Student: What is the target, and where does the antibody sit?

Tutor: It is a STAS domain-containing protein from Tateyamaria. The site spans two helices, neighbouring strands and loops, and the C-terminal tail.

Student: Here is the target sequence: MTEQILLPSRLDAKELSAFAPRLTRACSGGQVHLDASNVTHMGALAAQLIIAAARAQYAQGGTLEISAISDRAGRQLAMMGLTPEHLSEGAP

And the starting Fv: VH: QVQLVQSGAEVKKPGSSVKVSCKASGYTSTSRPFHWVRQAPGQGLEWIGVIFTATGYTAYNQKFKGRATITADKSTSTAYMELSSLRSEDTAVYYCAREVASSNNKGALIPVWGQGTLVTVSS VL: QIQLTQSPSSLSASVGDRVTITCSASSSVNFIYWYQQKPGKAPKAWIYKTSNLQSGVPSRFSGSGSGTDYTLTISSLQPEDFATYYCQQFDGYIHTFGGGTKVEIK

The two are predicted to dock like this:
Amino acid sequence: MTEQILLPSRLDAKELSAFAPRLTRACSGGQVHLDASNVTHMGALAAQLIIAAARAQYAQGGTLEISAISDRAGRQLAMMGLTPEHLSEGAP
Amino acid sequence: QVQLVQSGAEVKKPGSSVKVSCKASGYTSTSRPFHWVRQAPGQGLEWIGVIFTATGYTAYNQKFKGRATITADKSTSTAYMELSSLRSEDTAVYYCAREVASSNNKGALIPVWGQGTLVTVSS
Amino acid sequence: QIQLTQSPSSLSASVGDRVTITCSASSSVNFIYWYQQKPGKAPKAWIYKTSNLQSGVPSRFSGSGSGTDYTLTISSLQPEDFATYYCQQFDGYIHTFGGGTKVEIK
């Protein structure tokens, strides 16, 4: 099963709290595609949540990919020493 | 679809090192890793470790920590396993293997295997 | 690291026999994976997530178990089933294989 999820523009603590259950339900061992093209704020908490989701997918034999990412979110990840591929592999 | 082709057989002396390569071709998922597994003559399968190629993250069987080093070159879709301080007990066929993503939620199944590389350690 | 102990290490059986192979884990695992290997060949993925047959695996094969104790069963052994069977598990990123069970013609 393939799940397509559009990430909200702001990934602050409030948005992540509301969003996390939806992401958790999508991580059922199929293919998950996260669209980060609208994201304007990508912080450490968001990155950690996505890494945890990718680890959950790995444990179930599934995948999680960042199918698109805004320039701003990409730069914010890079400032943390991360790439979309780091998130997708669930790397510590 | 996915094929793994390994480097050729090697004969090594005790105390030396060996580096085996594994090139992947065909469609591959970036989120599923490469594994290295060995099998001594007449013996069972022994998992060595795993690498995720985009990040370079590795995990090892405790038995091989400090002696095994797994690396990858994602531009060439090639994984490598180096084993140092070789002993006669390291004589084995060394396999690379790969997980593939599946819509059927197959967990950590390892369905794709290379042809194996015989490493012989003798004085 | 979780250790997997397979039993028996080898067995002799006749065509048509029911064969059961066990895999015991040193602590509870979520799933066991099974591989078939014939001499001179790489292992083949056989059973995934304890009980699911990989494509092309005959229906005479089955897998079951939970917690620490798992089995692979062949209901009516055929000539092409003479091989070595390995169980495997993972915990975190660490994988382990059982020692194998060789199934031989009587």

How should I read the results?

Tutor: The structures, and whether binding rises or falls, are computed predictions that no measurement confirms. Numbering is sequential along each chain. Antibody residues carry VH or VL; the others belong to the target.

Student: What does VH K106P do? That CDR-H3 lysine has no lasting target contact.

Tutor: It comes out far ahead in the prediction and becomes the reference, the design that new mutants are built on and compared with. The proline only grazes Gln31, but hydrogen bonds appear from VH Thr30 to Glu65 and from VL Lys49 to the Gln60 backbone. Proline may stiffen the loop in a favourable shape.

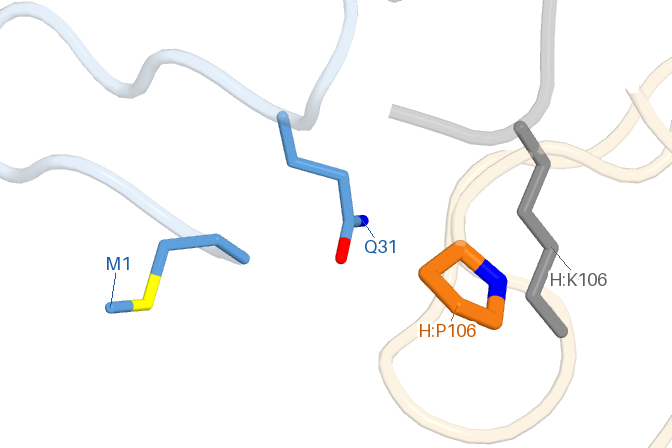
VH K106P near Met1 and Gln31, with the old side chain gray, the new one orange and target residues blue. Throughout, dashed lines are the polar contacts of just the one model drawn; the discussion ignores those that don't recur across predictions.

Student: And VH S29F, where the CDR-H1 serine brushes Glu65?

Tutor: This mutant underperforms in silico, so serine stays. Phenylalanine finds no steady partner, and the VH Thr30 hydrogen bond to Glu65 disappears, perhaps because the ring disturbs the loop.

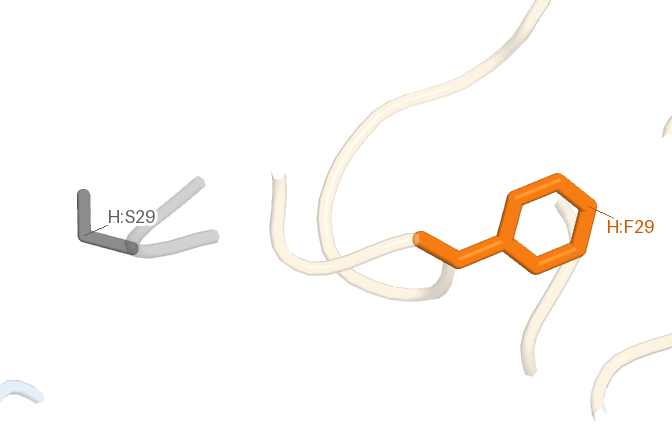
VH S29F, with the old binder overlaid on the new pose.

Student: VH Ala101 in CDR-H3 rests against Thr63. What about A101R?

Tutor: Predicted binding is about level, and the reference stands. Arginine keeps the Thr63 contact and forms a salt bridge with Glu65. The cost of stripping water from both charges may cancel the gain.

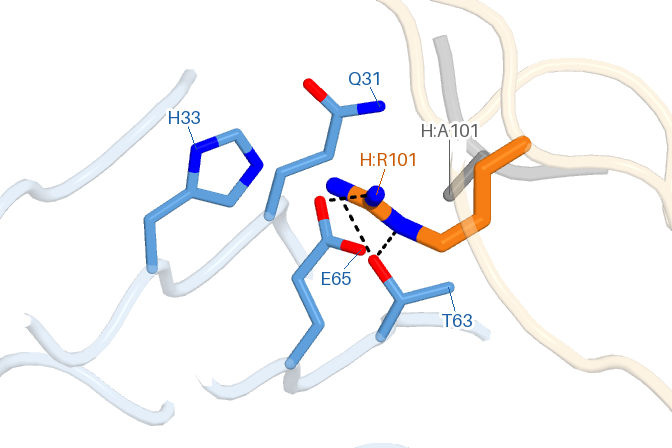
VH A101R with Gln31, His33, Thr63 and Glu65.

Student: VH Thr55 in CDR-H2 touches His86 and hydrogen-bonds to Glu89 through both backbone and side chain. How does T55S fare?

Tutor: It is predicted to strengthen binding and joins the reference. Serine keeps the hydroxyl and the same interactions, so the contacts don't explain why dropping the methyl helps.

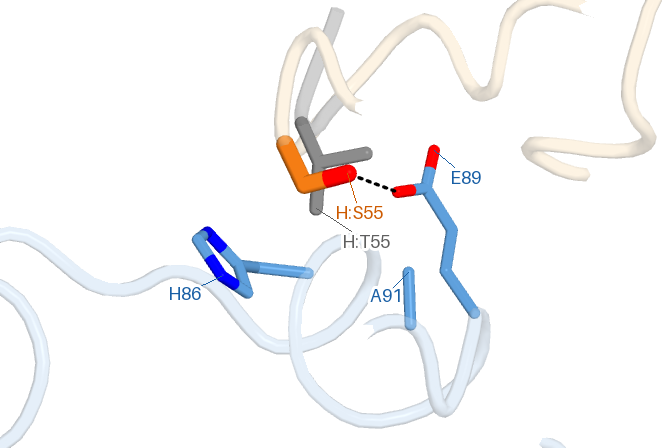
VH T55S beside His86, Glu89 and Ala91.

Student: In CDR-L3, VL Phe90 lies against Tyr58 and Ala59. What happens with F90L?

Tutor: The prediction hardly moves, and the replacement is left out. Leucine still meets Tyr58, though its Ala59 contact goes, as does that of VH Ala101 with Thr63. An aromatic ring seems optional here.

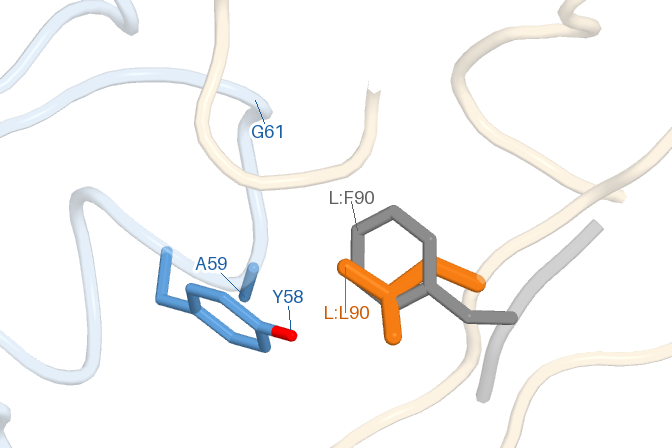
VL F90L with Tyr58, Ala59 and Gly61.

Student: VH Arg32 in CDR-H1 lightly touches Tyr58 and Thr63. What of R32D?

Tutor: It falls far behind in the prediction, so arginine remains. Aspartate holds no steady contact. Its negative charge may suit a site containing Glu65 and Glu89 poorly, or arginine may support the loop; such light contacts alone don't explain the loss.

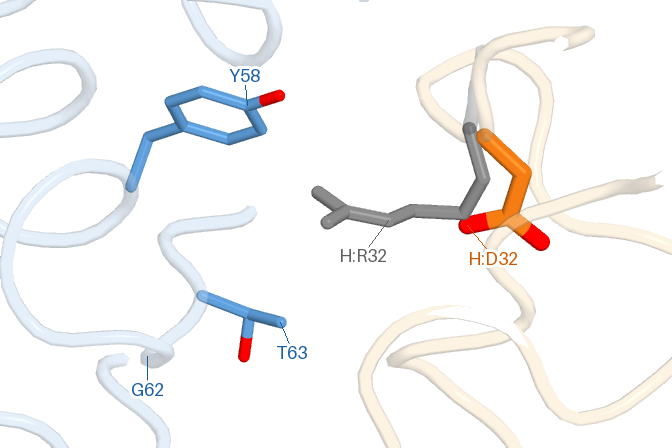
VH R32D near Tyr58, Gly62 and Thr63.

Student: And VH F52V? The CDR-H2 ring packs against Tyr58, Glu89 and Ala91.

Tutor: That is predicted to weaken binding greatly and is dropped. The mutant cannot be placed reliably on the target, so its contacts are unknown. Valine is probably too short to cover the surface the ring spans.

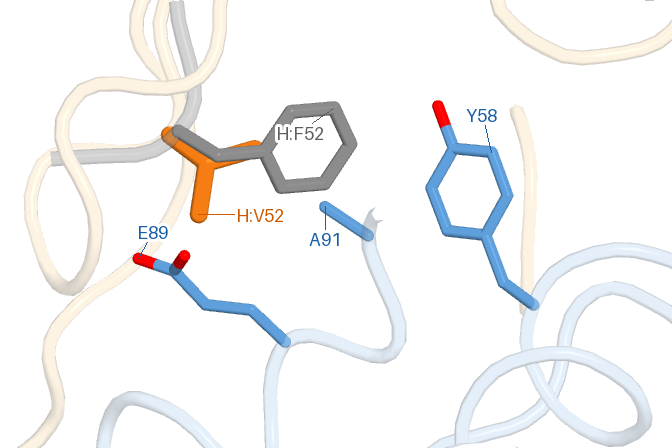
VH F52V laid onto the earlier design's pose, with Tyr58, Glu89 and Ala91.

Student: VL Gly92 in CDR-L3 just reaches Tyr58. Does G92K matter?

Tutor: It roughly ties in silico, and glycine stays. Lysine also only skims Tyr58, suggesting that its side chain points into solvent. A backbone hydrogen bond from VH Ser103 to Gln31 appears without evident benefit.

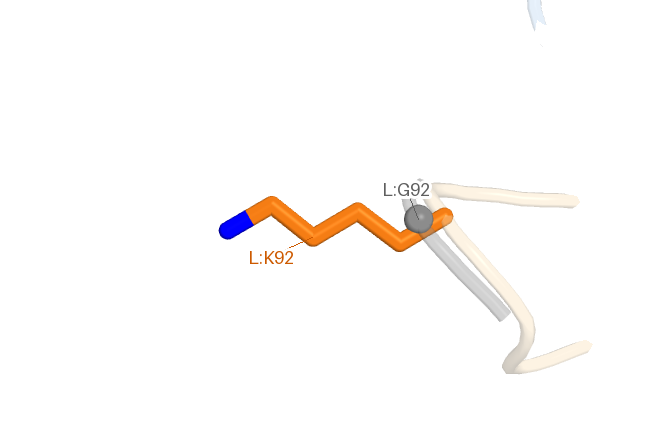
A close-up of VL G92K.

Student: What about VH T30R, where threonine now grazes Glu65?

Tutor: Computed binding is essentially unchanged, as is the reference. Arginine lies against Glu65 and forms a salt bridge. As with VH A101R, pairing with this glutamate seems to earn little.

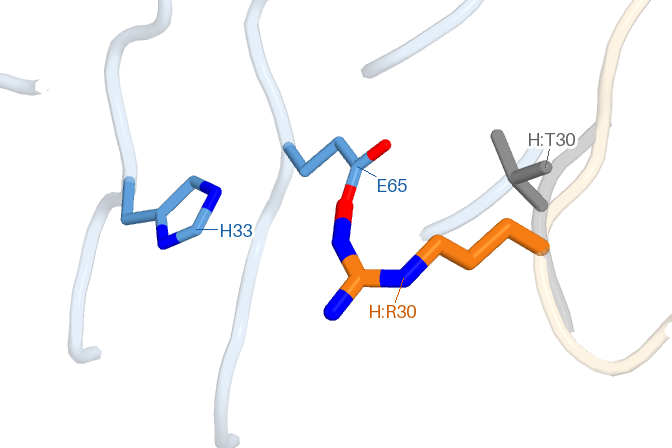
VH T30R with His33 and Glu65.

Student: VH Glu99 in CDR-H3 touches Tyr58 and hydrogen-bonds to it. How does E99L do?

Tutor: It underperforms badly in silico and is discarded. Leucine has no stable contact, and the pose shifts: VH Val100 meets Gly61, while VH Leu109 takes over from VH Ala101 against Thr63. The tyrosine's hydroxyl likely needs a polar partner, which leucine cannot be.

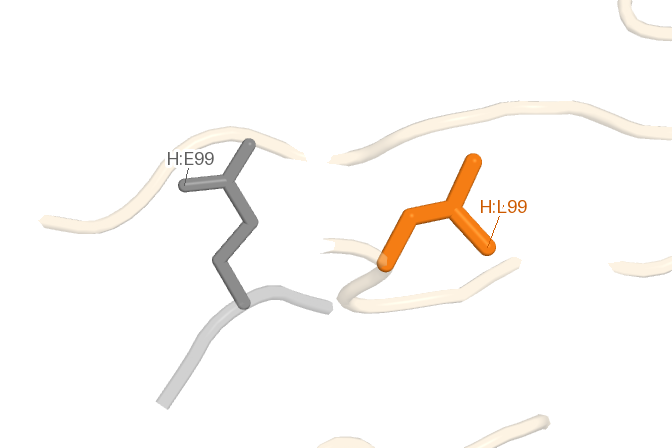
VH E99L, with the old binder superimposed on the new pose.

Student: VH Ser55 contacts His86 and bonds to Glu89. What does S55F bring?

Tutor: A draw in the prediction, so serine is retained. The ring packs against Leu82, His86, Glu89 and Gly90, keeping the backbone hydrogen bond but losing the side-chain one. Elsewhere, gains include a VH Ala54 backbone bond to His86, while VH Tyr57 leaves Ala91 and VL Tyr93 loses its bond to Gly90. These changes plausibly cancel.

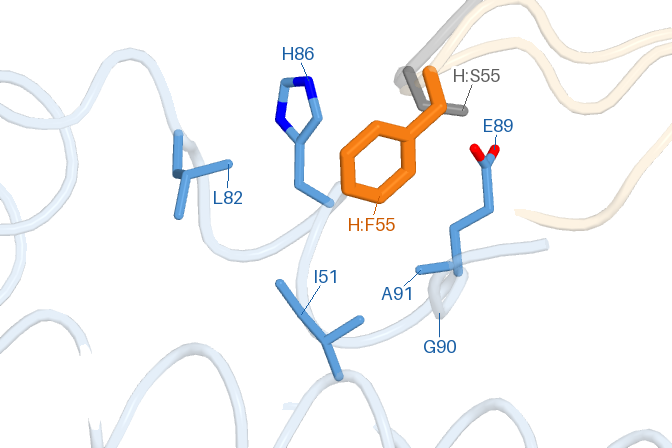
VH S55F among Ile51, Leu82, His86, Glu89, Gly90 and Ala91.

Student: And VL F90H, at the phenylalanine touching Tyr58 and Ala59?

Tutor: This mutant outperforms the reference in silico and takes its place. Histidine keeps both contacts, and VL Phe31 gains one with Gly61. A smaller, more polar ring may let its neighbours settle while still reaching Ala59, which leucine does not.

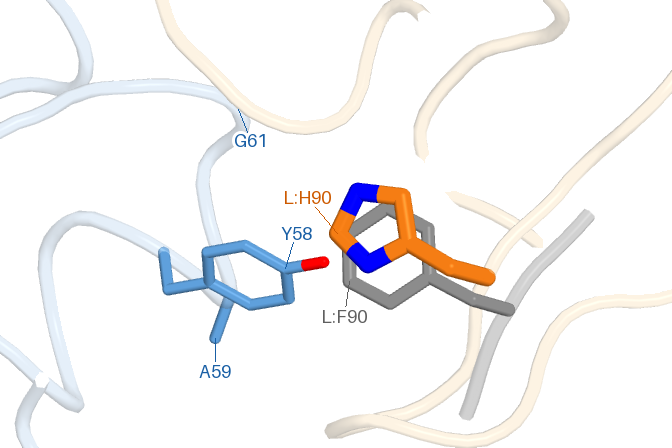
VL F90H beside Tyr58, Ala59 and Gly61.

Student: What about VH S55L, with serine still against His86 and bonded to Glu89?

Tutor: It comes out far behind in the prediction and is not kept. Leucine contacts His86, Glu89 and Ala91 and retains only the backbone bond; VH Phe52 also reaches Ala91. Phenylalanine is tolerated at VH position 55, albeit before VL F90H, so neither bulk nor the missing hydroxyl is a full explanation. Perhaps branched leucine compensates less well than a flat ring.

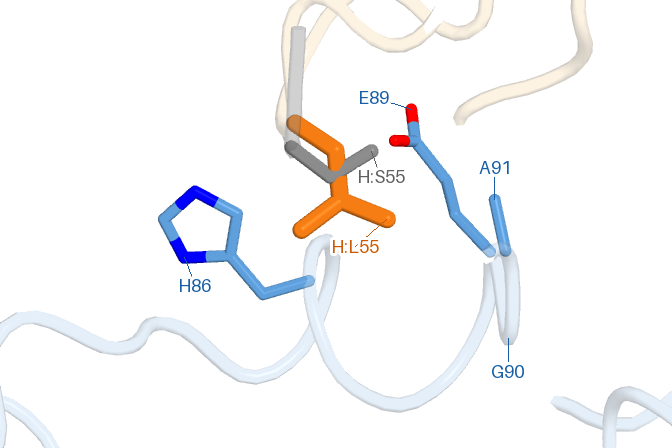
VH S55L with His86, Glu89, Gly90 and Ala91.

Student: VL Tyr93 in CDR-L3 lies against Arg55 and Tyr58 and hydrogen-bonds to the Gly90 backbone. What follows from Y93R?

Tutor: Binding is predicted to weaken sharply, so tyrosine stays. Arginine gives up those interactions and merely brushes Pro92, and VL Phe31 leaves Gly61. Losing both ring and hydroxyl probably matters, and Arg55 may repel the new charge.

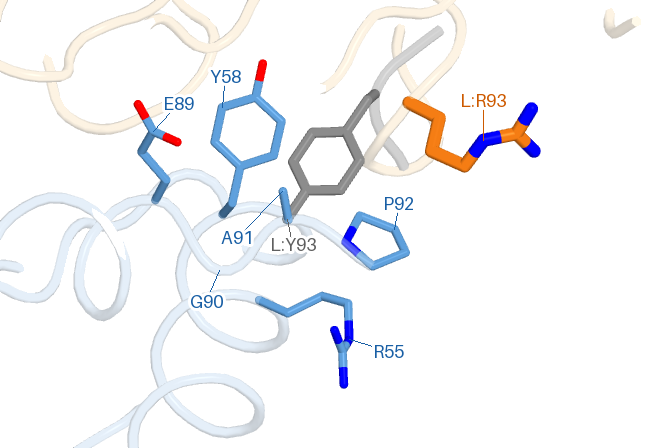
VL Y93R near Arg55, Tyr58, Gly90 and Pro92.

Student: VH Thr53 in CDR-H2 bonds to Glu89 through its backbone. And T53F?

Tutor: The two are about even in silico, and the reference holds. The bond survives, presumably because it needs no particular side chain. VL Lys49 gains contact with Gly61, while VH Ala54 stops packing against Glu89.

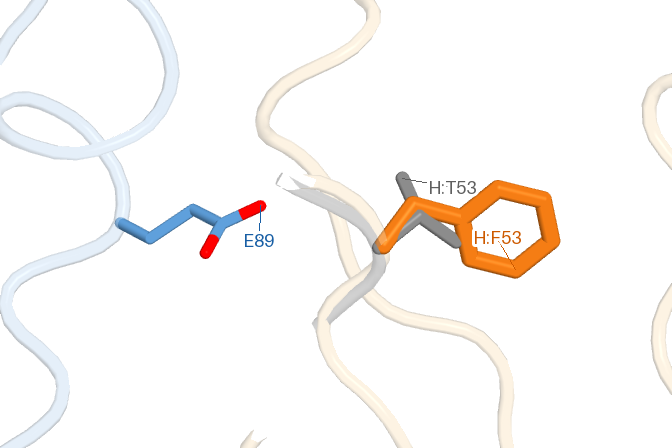
VH T53F beside Glu89.

Student: Which design ranks highest overall?

Tutor: The one with VH T55S/K106P and VL F90H, far ahead of the start in the prediction: VH: QVQLVQSGAEVKKPGSSVKVSCKASGYTSTSRPFHWVRQAPGQGLEWIGVIFTASGYTAYNQKFKGRATITADKSTSTAYMELSSLRSEDTAVYYCAREVASSNNPGALIPVWGQGTLVTVSS VL: QIQLTQSPSSLSASVGDRVTITCSASSSVNFIYWYQQKPGKAPKAWIYKTSNLQSGVPSRFSGSGSGTDYTLTISSLQPEDFATYYCQQHDGYIHTFGGGTKVEIK

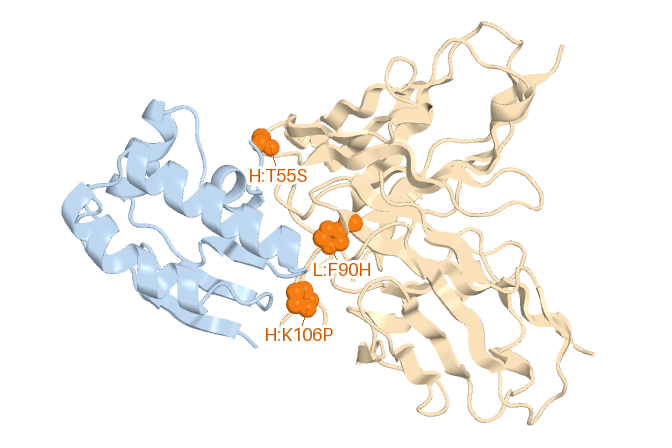
The whole final complex, with the target pale blue, the binder pale orange and side chains that differ from the start as orange spheres.

Student: So what does this target want from a binder?

Tutor: The predictions favour surrounding Tyr58 with rings, from VH Phe52, VL His90 and VL Tyr93, and with hydrogen-bond partners, VH Glu99 and VL His95. Glu89 is held by the backbone of VH residues 53 to 55, with serine the best residue tried at VH position 55. They also favour VH Pro106, possibly for loop shape.

Added salt bridges to Glu65 bring no predicted gain. The replacements to avoid are aspartate at VH Arg32, valine at VH Phe52, leucine at VH Ser55 or VH Glu99, arginine at VL Tyr93 and, less severely, phenylalanine at VH Ser29.